Designing a minibinder against a RecA/RadA family phage recombinase

A surface that mixes greasy and polar groups poses a chemical problem: covering it hides hydrophobic side chains from water, but also takes water away from groups that need hydrogen bonds. The site on this target, a RecA/RadA family phage recombinase from Acetobacteraceae, is such a surface. Its strands and loops set aromatic rings, prolines and aliphatic side chains among hydroxyls and amides.

Target sequence: MSVQPVALIPAQAVPGATAALYTAPAGVIARIDSLGVCNVGAVPASVTLYLVPSGSVAGPATATTFGQTVLPGQTWNSPNEIGRVLQPGDAIVAQASASGALTISAGGLLVTVS

The starting design, a helical minibinder of 90 residues: SMSDEAFEEHKEIKEDQLALMIEAGAPPEAYEIHSSLMQEAHQLMASGRITEAAIDRIVRRLARALLPLDPRQARPLRRLRRLMRRVLNS

Co-folded model of the target and the binder:
């Protein structure tokens, strides 16, 4: 068993279409320790986040953040996913109301089970 | 619990409202009021605790904040009321 601090989601744009940004690999359990969203654009945009168990889909049953508005120049640190655990195959899924406005990053801890 | 269709329609309504607010140059306070009321609507629908009184209050407050910015907000507000009533009656 090993434990490693990592960037679960290295800083990247939140897509306009719903997409997985991190999926825990086989043999890995991940804990989310931070998740932040920054609006680097000129107009307000919102972010929706899901924690999707393996075999499930993004939807109301898996949503953890619903349409959080982030204003230009604002960084929003989500309390909703912190401390949550991803089993192998579980995913962090995200969607932005407008592409190109929001940057997301997430850090956490990987536990390799062997 | 909230159906997939209701969840997606609620998100679409929120995004339409947001687009109109951006076009109108809405002040930061309007975005805060909008976000808070739409989050309350979501929580009530998702938990099954929605009531006719809550629908009326949320839609009235949204209308007060949004219609002065752009009368085109009337359509998403009607969609929101209809959606919330559909969830109430489901």
């Amino acid at each position: 068993m090993s434990v490693q601090p990592v960037a679960l989601i290295p800083a990247q744009a939140v897509p306009g279409a719903t997409a997985a940004l991190y999926t825990a690999p086989a043999g890995v359990i991940a804990r989310i320790d931070s998740l932040g969203v920054c609006n680097v654009g000129a107009v307000p945009a919102s972010v929706t986040l899901y924690l999707v168990p393996s075999g499930s889909v993004a939807g109301p049953a898996t949503a953890t953040t619903f349409g959080q508005t982030v204003l230009p120049g604002q960084t929003w640190n989500s309390p909703n996913e912190i401390g949550r655990v991803l089993q192998p195959g579980d995913a962090i899924v995200a969607q932005a109301s407008a592409s190109g406005a929001l940057t997301i990053s997430a850090g956490g801890l990987l536990v390799t089970v062997s | 619990s909230m159906s997939d269709e209701a969840f997606e329609e609620h998100k679409e309504i929120k995004e339409d409202q947001l687009a109109l607010m951006i076009e109108a140059g809405a002040p930061p306070e309007a975005y805060e009021i909008h976000s808070s009321l739409m989050q309350e609507a979501h929580q009530l629908m998702a938990s099954g605790r929605i009531t006719e009184a809550a629908i009326d209050r949320i839609v009235r407050r949204l209308a007060r904040a949004l219609l002065p910015l752009d009368p085109r907000q009337a359509r998403p507000l009607r969609r929101l009321r209809r959606l919330m009533r559909r969830v109430l009656n489901s």

All structures and binding effects described here are computed, and none is measured.

At the start, the binder's first helix runs from the target's Pro60 and Phe66 to its Val43 and Pro44, while the second helix reaches target Pro44, Phe66 and Leu71. Each round makes substitutions in the working design, meaning the best binder so far, and is judged against it.

Round 1. For the Phe7 to Val variant, the predicted verdict is a greatly impaired binder. Phe7, in the first helix, nestles among target Tyr50, Gly59, Pro60, Ala63 and Phe66. With Val, the binder cannot be placed reliably on the target. A short, branched side chain probably cannot fill the space that the ring occupies. Phe7 stays.

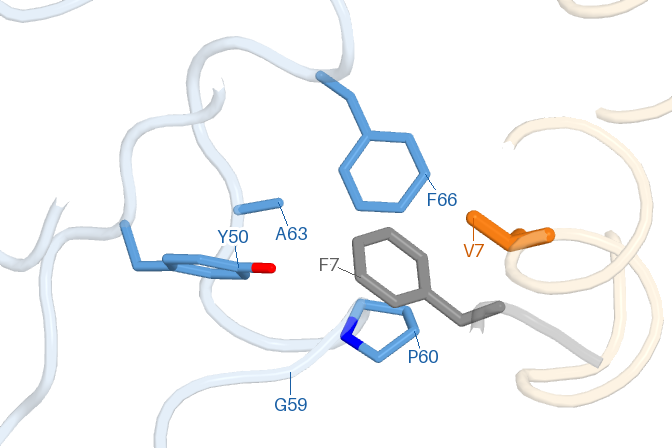
Binder Phe7 (gray) to Val (orange), with target Tyr50, Gly59, Pro60, Ala63 and Phe66 in blue. These views use one predicted model apiece and draw its polar contacts as dashes; only those that persist from model to model count as bonds in the text.

Round 2. Phe7 to Met has a computed effect that is unfavorable for binding. Met still lies against target Pro60 and Phe66 but gives up Tyr50, Gly59 and Ala63, and binder His10 and His42 also slip off target Phe66. A flexible hydrophobic chain seems only a partial replacement for a broad ring, and it is not kept.

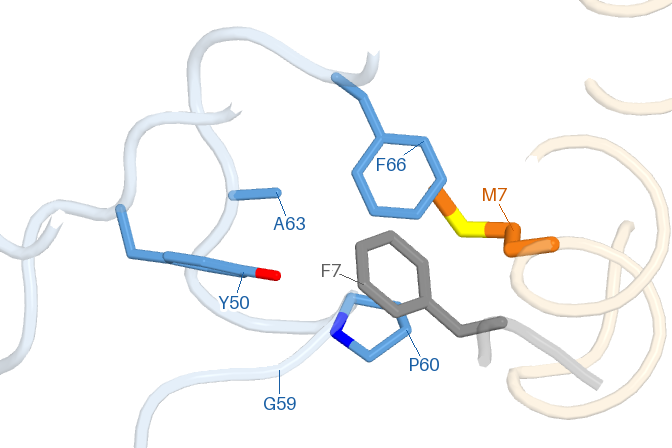
Binder Phe7 to Met, with target Tyr50, Gly59, Pro60, Ala63 and Phe66.

Round 3. Following Ile22 to Leu, predicted binding is sharply reduced. Ile22, far along the first helix, covers target Val43 and Pro44, whereas the Leu variant yields no trustworthy model of the complex. Since the side chains are isomers, shape may matter here, though there are no new contacts to confirm it. Ile22 stays.

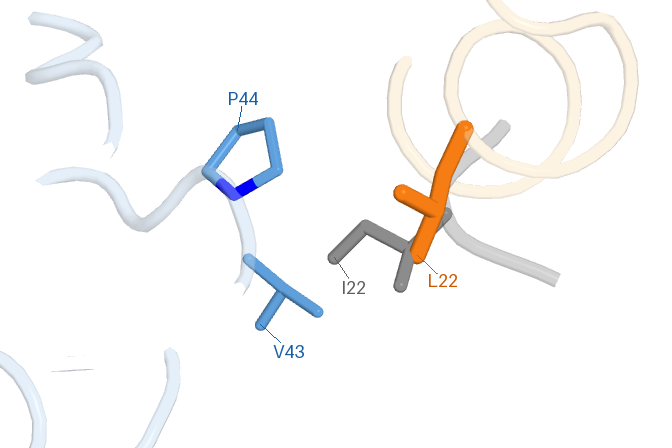
Binder Ile22 to Leu, with target Val43 and Pro44.

Round 4. The Ile22 to Glu variant is modelled as a much poorer binder. Again no dependable bound arrangement emerges. The side chains of target Val43 and Pro44 suit the hydrocarbon of Ile, and presumably offer a carboxylate nothing in return for its lost water. The starting design stands.

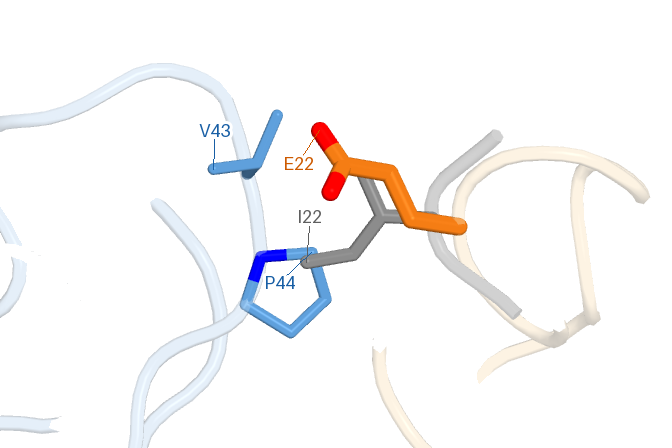
Binder Ile22 to Glu, with target Val43 and Pro44.

Round 5. Leu18 to Glu has a computed effect that is strongly favorable for binding. Leu18, in the first helix, rests against target Ala45, while Glu instead hydrogen bonds to target Thr69. In this setting, a carboxylate plausibly makes better use of the hydroxyl-bearing strands. Glu18 enters the working design.

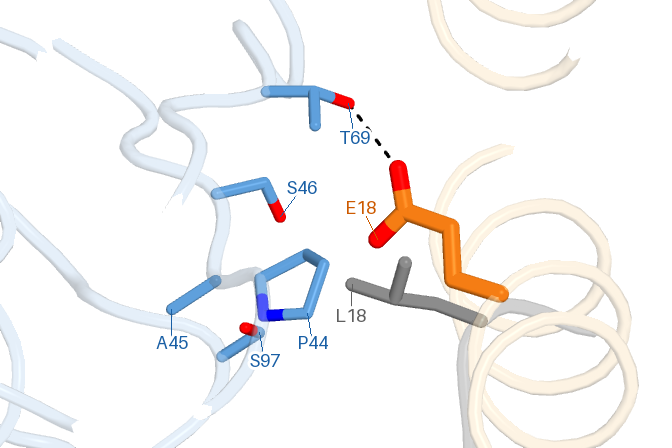
Binder Leu18 to Glu, with target Pro44, Ala45, Ser46, Thr69 and Ser97.

Round 6. Following Ser35 to Ala, predicted binding is essentially unaltered. Ser35, in the second helix, only grazes target Gln68 and Thr69, and Ala still brushes Thr69. The serine hydroxyl apparently contributes little here. With nothing gained, Ser35 remains.

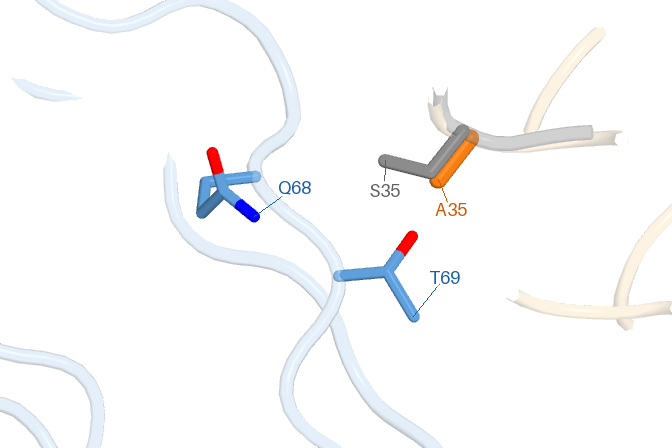
Binder Ser35 to Ala, with target Gln68 and Thr69.

Round 7. For His10 to Phe together with Glu18 to Leu, the predicted verdict is a greatly impaired binder. Either ring at position 10 of the first helix meets target Phe66, but Leu18 cannot keep the hydrogen bond to target Thr69. Binder Lys11 also loses its bond to target Gln95, and new bonds from the second helix do not compensate. Round 5 makes Leu18 the likelier cause, although the pair leaves the effect of Phe10 unknown. Neither is kept.

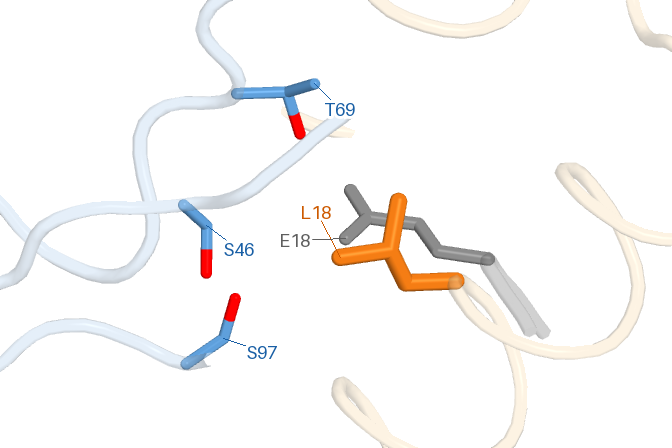
Binder Glu18 to Leu, with target Ser46, Thr69 and Ser97.

Round 8. The modelled effect of His42 to Phe is favorable for binding. His42, in the second helix, contacts target Phe66, and Phe extends that coverage to Pro60 and Ala63. A nonpolar ring likely suits this hydrophobic loop better than an imidazole. Elsewhere, binder Ser35 gains hydrogen bonds to target Thr69, while binder Lys11 loses its bond to target Gln95. Phe42 is carried forward alongside Glu18.

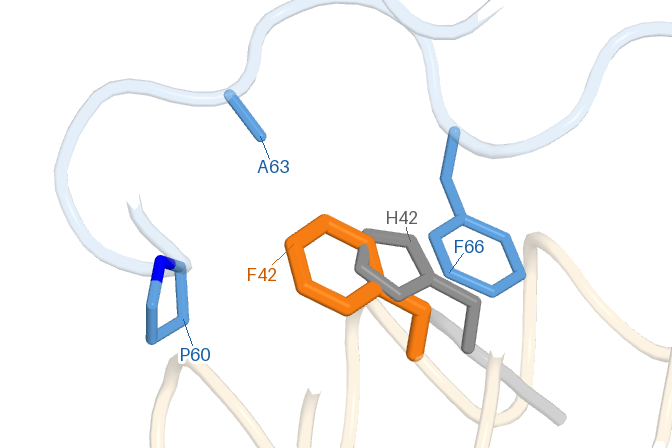
Binder His42 to Phe, with target Pro60, Ala63 and Phe66.

Round 9. Following Glu18 to Leu on its own, predicted binding is greatly reduced. Glu18 both leans on and hydrogen bonds to target Thr69, whereas Leu merely skims target Ser46, Thr69 and Ser97. This isolates the reversal tried in round 7 and suggests that the polar contact matters in the present working design, which keeps Glu18.

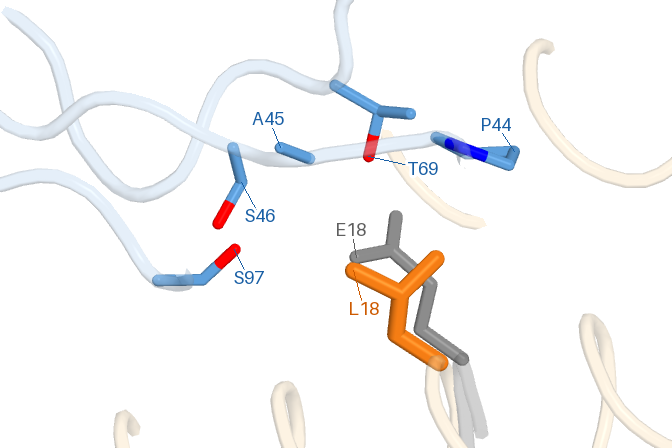
Binder Glu18 to Leu, with target Pro44, Ala45, Ser46, Thr69 and Ser97.

Round 10. For Lys14 to Ala with Ser36 to Asp, the predicted verdict is an improved binder. Lys14, in the first helix, hydrogen bonds to target Thr69 and the backbone of Gly67; Ala instead sits against target Phe66. Binder Lys11 and Glu15 gain bonds to target Gln95, and binder Glu18 moves from target Thr69 to Ala45. The smaller residue may let the helix settle differently. Position 36, in the second helix, has no lasting target contact before or after, but neither substitution is tested alone, so both are carried forward without separate credit.

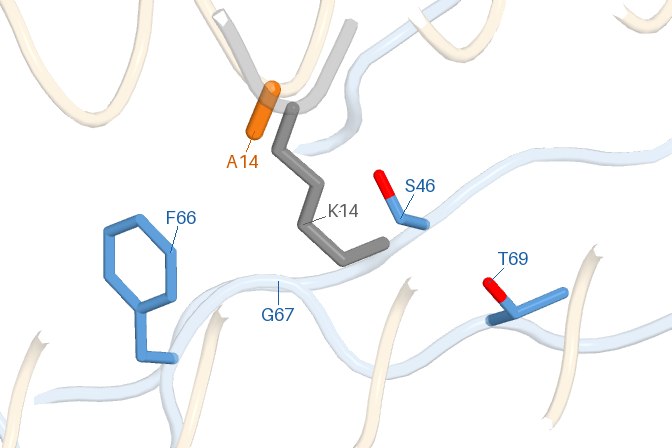
Binder Lys14 to Ala, with target Ser46, Phe66, Gly67 and Thr69.

Round 11. Gln39 to Leu with Phe42 to Gln has a computed effect that is strongly unfavorable for binding. Gln39, in the second helix, lies against target Phe66 and hydrogen bonds to its backbone and to target Gln68. Leu cannot form these bonds and scarcely reaches Phe66. Binder Gln42 keeps target Phe66 but uncovers Pro60 and Ala63. Either loss could be responsible, and both substitutions are dropped.

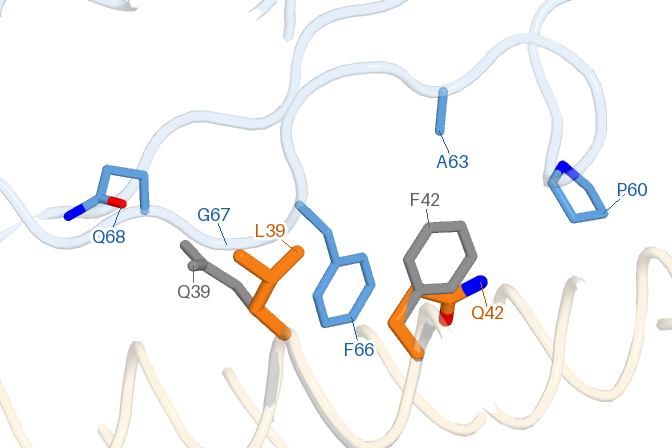
Binder Gln39 to Leu and Phe42 to Gln, with target Pro60, Ala63, Phe66, Gly67 and Gln68.

Round 12. Following Glu18 to Leu in the current working design, predicted binding is about the same. Glu18 now hydrogen bonds to target Ser46 and Ser97. Leu loses those bonds but preserves contact with target Ala45, while binder Ser35 gains bonds to target Gly67 and Thr69, perhaps compensating. Compare round 9: the same substitution carries a different cost once positions 14 and 36 have changed. Glu18 stays.

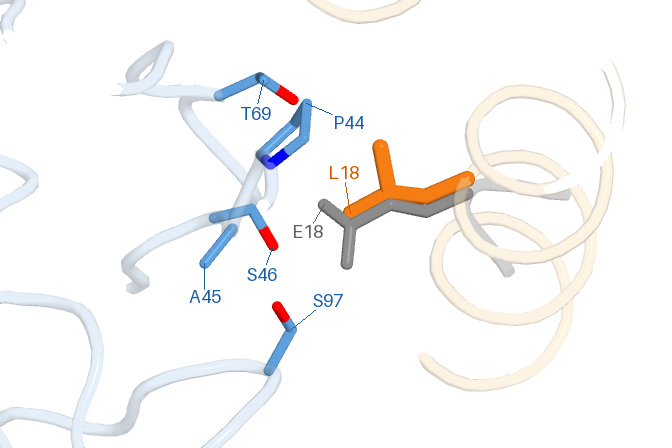
Binder Glu18 to Leu, with target Pro44, Ala45, Ser46, Thr69 and Ser97.

Round 13. The Glu15 to Asp variant is modelled as an equivalent binder. Glu15, in the first helix, hydrogen bonds to target Gln95 and rests on Ser97. The shorter Asp retains only a glancing contact with Ser97, so that hydrogen bond appears dispensable. The working design is unchanged.

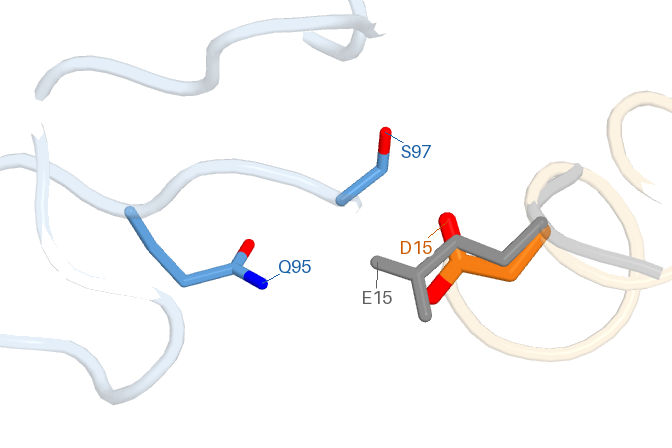
Binder Glu15 to Asp, with target Gln95 and Ser97.

Round 14. The computed effect of Lys11 to Tyr is neutral for binding. Lys11, in the first helix, lies along target Phe66 and hydrogen bonds to Gln95. Tyr contacts both without that bond, and binder Glu15 also loses its bond to target Gln95. The ring's surface may offset the lost polar contacts. Lys11 is retained.

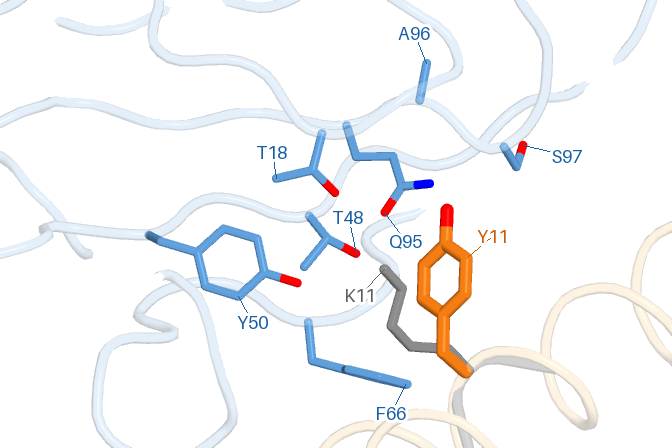
Binder Lys11 to Tyr, with target residues including Tyr50, Phe66 and Gln95.

Round 15. Following Glu32 to Tyr and Ser35 to Thr, predicted binding is essentially unaltered. Both second-helix positions go from marginal to closer contact: Tyr32 meets target Leu71, and Thr35 presses against target Gln68 and hydrogen bonds to Thr69. The contacts do not explain why this brings no gain. Neither is adopted.

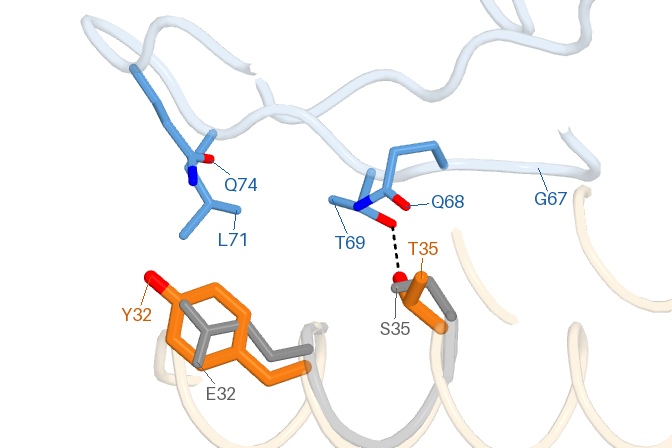
Binder Glu32 to Tyr and Ser35 to Thr, with target residues including Gln68, Thr69 and Leu71.

Round 16. For Glu15 to Arg with Pro76 to Tyr, the predicted verdict is an equivalent binder. Arg15 gives up the bond to target Gln95 and only brushes Ser97. Position 76, in the fourth helix, makes no persistent target contact with either side chain. As in round 13, position 15 seems tolerant, here even of reversed charge. Neither substitution is kept.

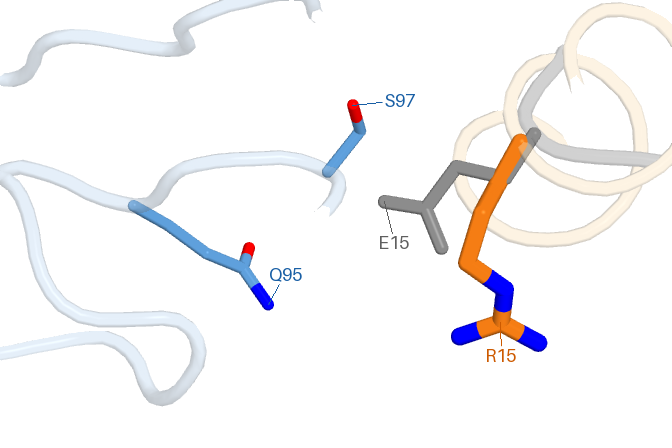
Binder Glu15 to Arg, with target Gln95 and Ser97.

Round 17. Asp4 to Glu with Phe7 to Tyr has a modelled effect that is neutral for binding. Either acid at position 4, early in the first helix, just grazes target Pro60. Tyr7 preserves the ring's contacts except with target Ala63, and adds a hydrogen bond to target Tyr50. Set beside Val and Met, this suggests that the aromatic ring is what counts. Asp4 and Phe7 remain.

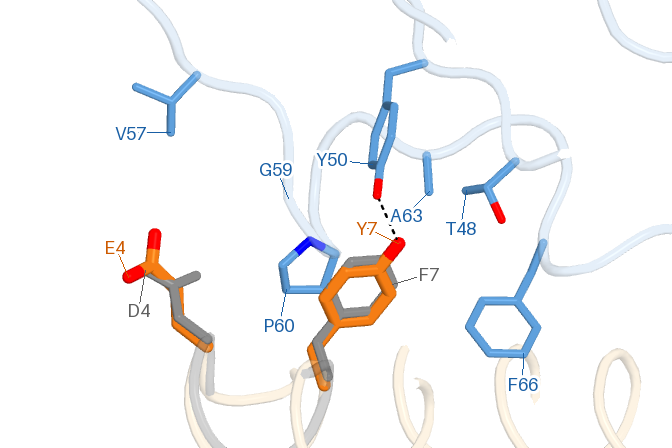
Binder Asp4 to Glu and Phe7 to Tyr, with target residues including Tyr50, Pro60, Ala63 and Phe66.

Round 18. Following Ile22 to Glu and Phe42 to His, predicted binding is greatly reduced. Glu22 still covers target Val43 and Pro44. His42 still meets target Pro60, Ala63 and Phe66, and even bonds to the Pro60 backbone, though binder Ala14, Glu15 and Glu18 lose contacts. Polar groups on these hydrophobic patches are probably costly, consistent with rounds 4 and 8, but their shares cannot be separated. Both are discarded.

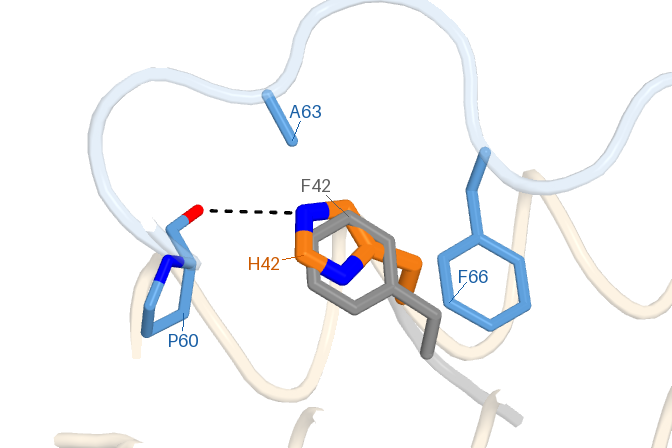
Binder Phe42 to His, with target Pro60, Ala63 and Phe66.

Round 19. For the Glu18 to Asp variant, the predicted verdict is an impaired binder. Glu reaches target Ala45, Ser46 and Ser97, whereas Asp only skims target Ser46 and Thr69. Binder Lys11 and Glu15 also lose their bonds to target Gln95. Asp seems too short to bond as Glu does and too polar to stand in for Leu. Glu18 stays.

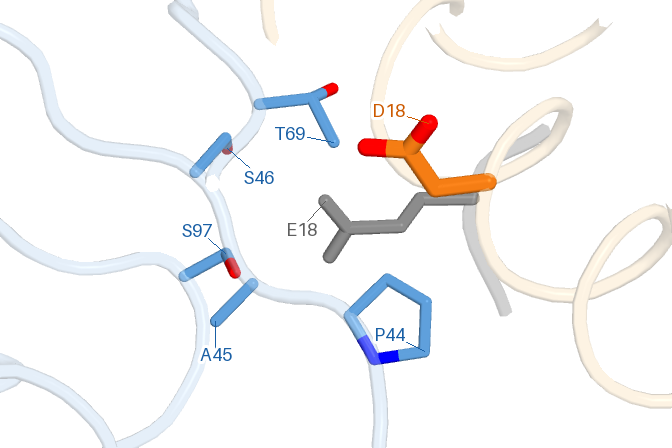
Binder Glu18 to Asp, with target Pro44, Ala45, Ser46, Thr69 and Ser97.

The best design overall is the one from round 10, carrying Lys14 to Ala, Leu18 to Glu, Ser36 to Asp and His42 to Phe. It is predicted to bind far better than the start, and its interface is modelled with confidence.

Final sequence: SMSDEAFEEHKEIAEDQEALMIEAGAPPEAYEIHSDLMQEAFQLMASGRITEAAIDRIVRRLARALLPLDPRQARPLRRLRRLMRRVLNS

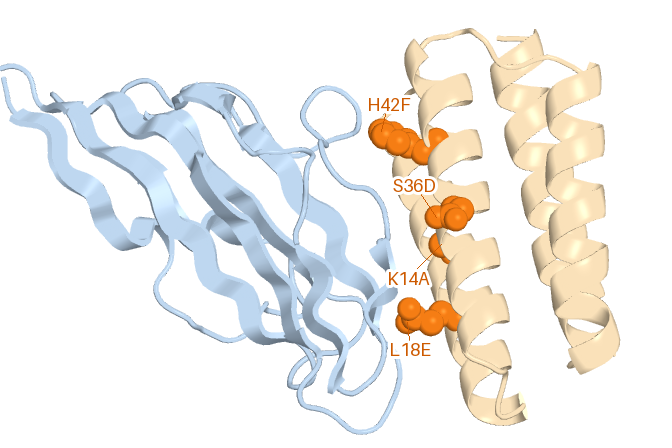
The whole final complex, with the target in pale blue, the binder in pale orange and side chains that differ from the start as orange spheres.

What does this target want from a binder? The predictions favor hydrophobic cover at both ends of the site. Around target Pro60, Ala63 and Phe66, that means an aromatic ring at binder position 7, Phe or apparently Tyr, and Phe at position 42. Over target Val43 and Pro44, it means Ile at binder position 22.

Between those ends, they favor binder Glu18, which reaches the target's hydroxyls, although Leu does about as well once the favorable pair of Ala14 and Asp36 is present. Binder Gln39 looks worth keeping for its hydrogen bonds, though it is never changed alone. Binder positions 4, 11, 15, 32, 35 and 76 tolerate the substitutions tried, without predicted gain.

The predictions argue against Val or Met at binder position 7, Leu or Glu at 22, Asp at 18, and Leu at 18 while Lys14 and Ser36 remain. At position 42, they disfavor His and possibly Gln, pointing to a nonpolar ring against the target's hydrophobic loop.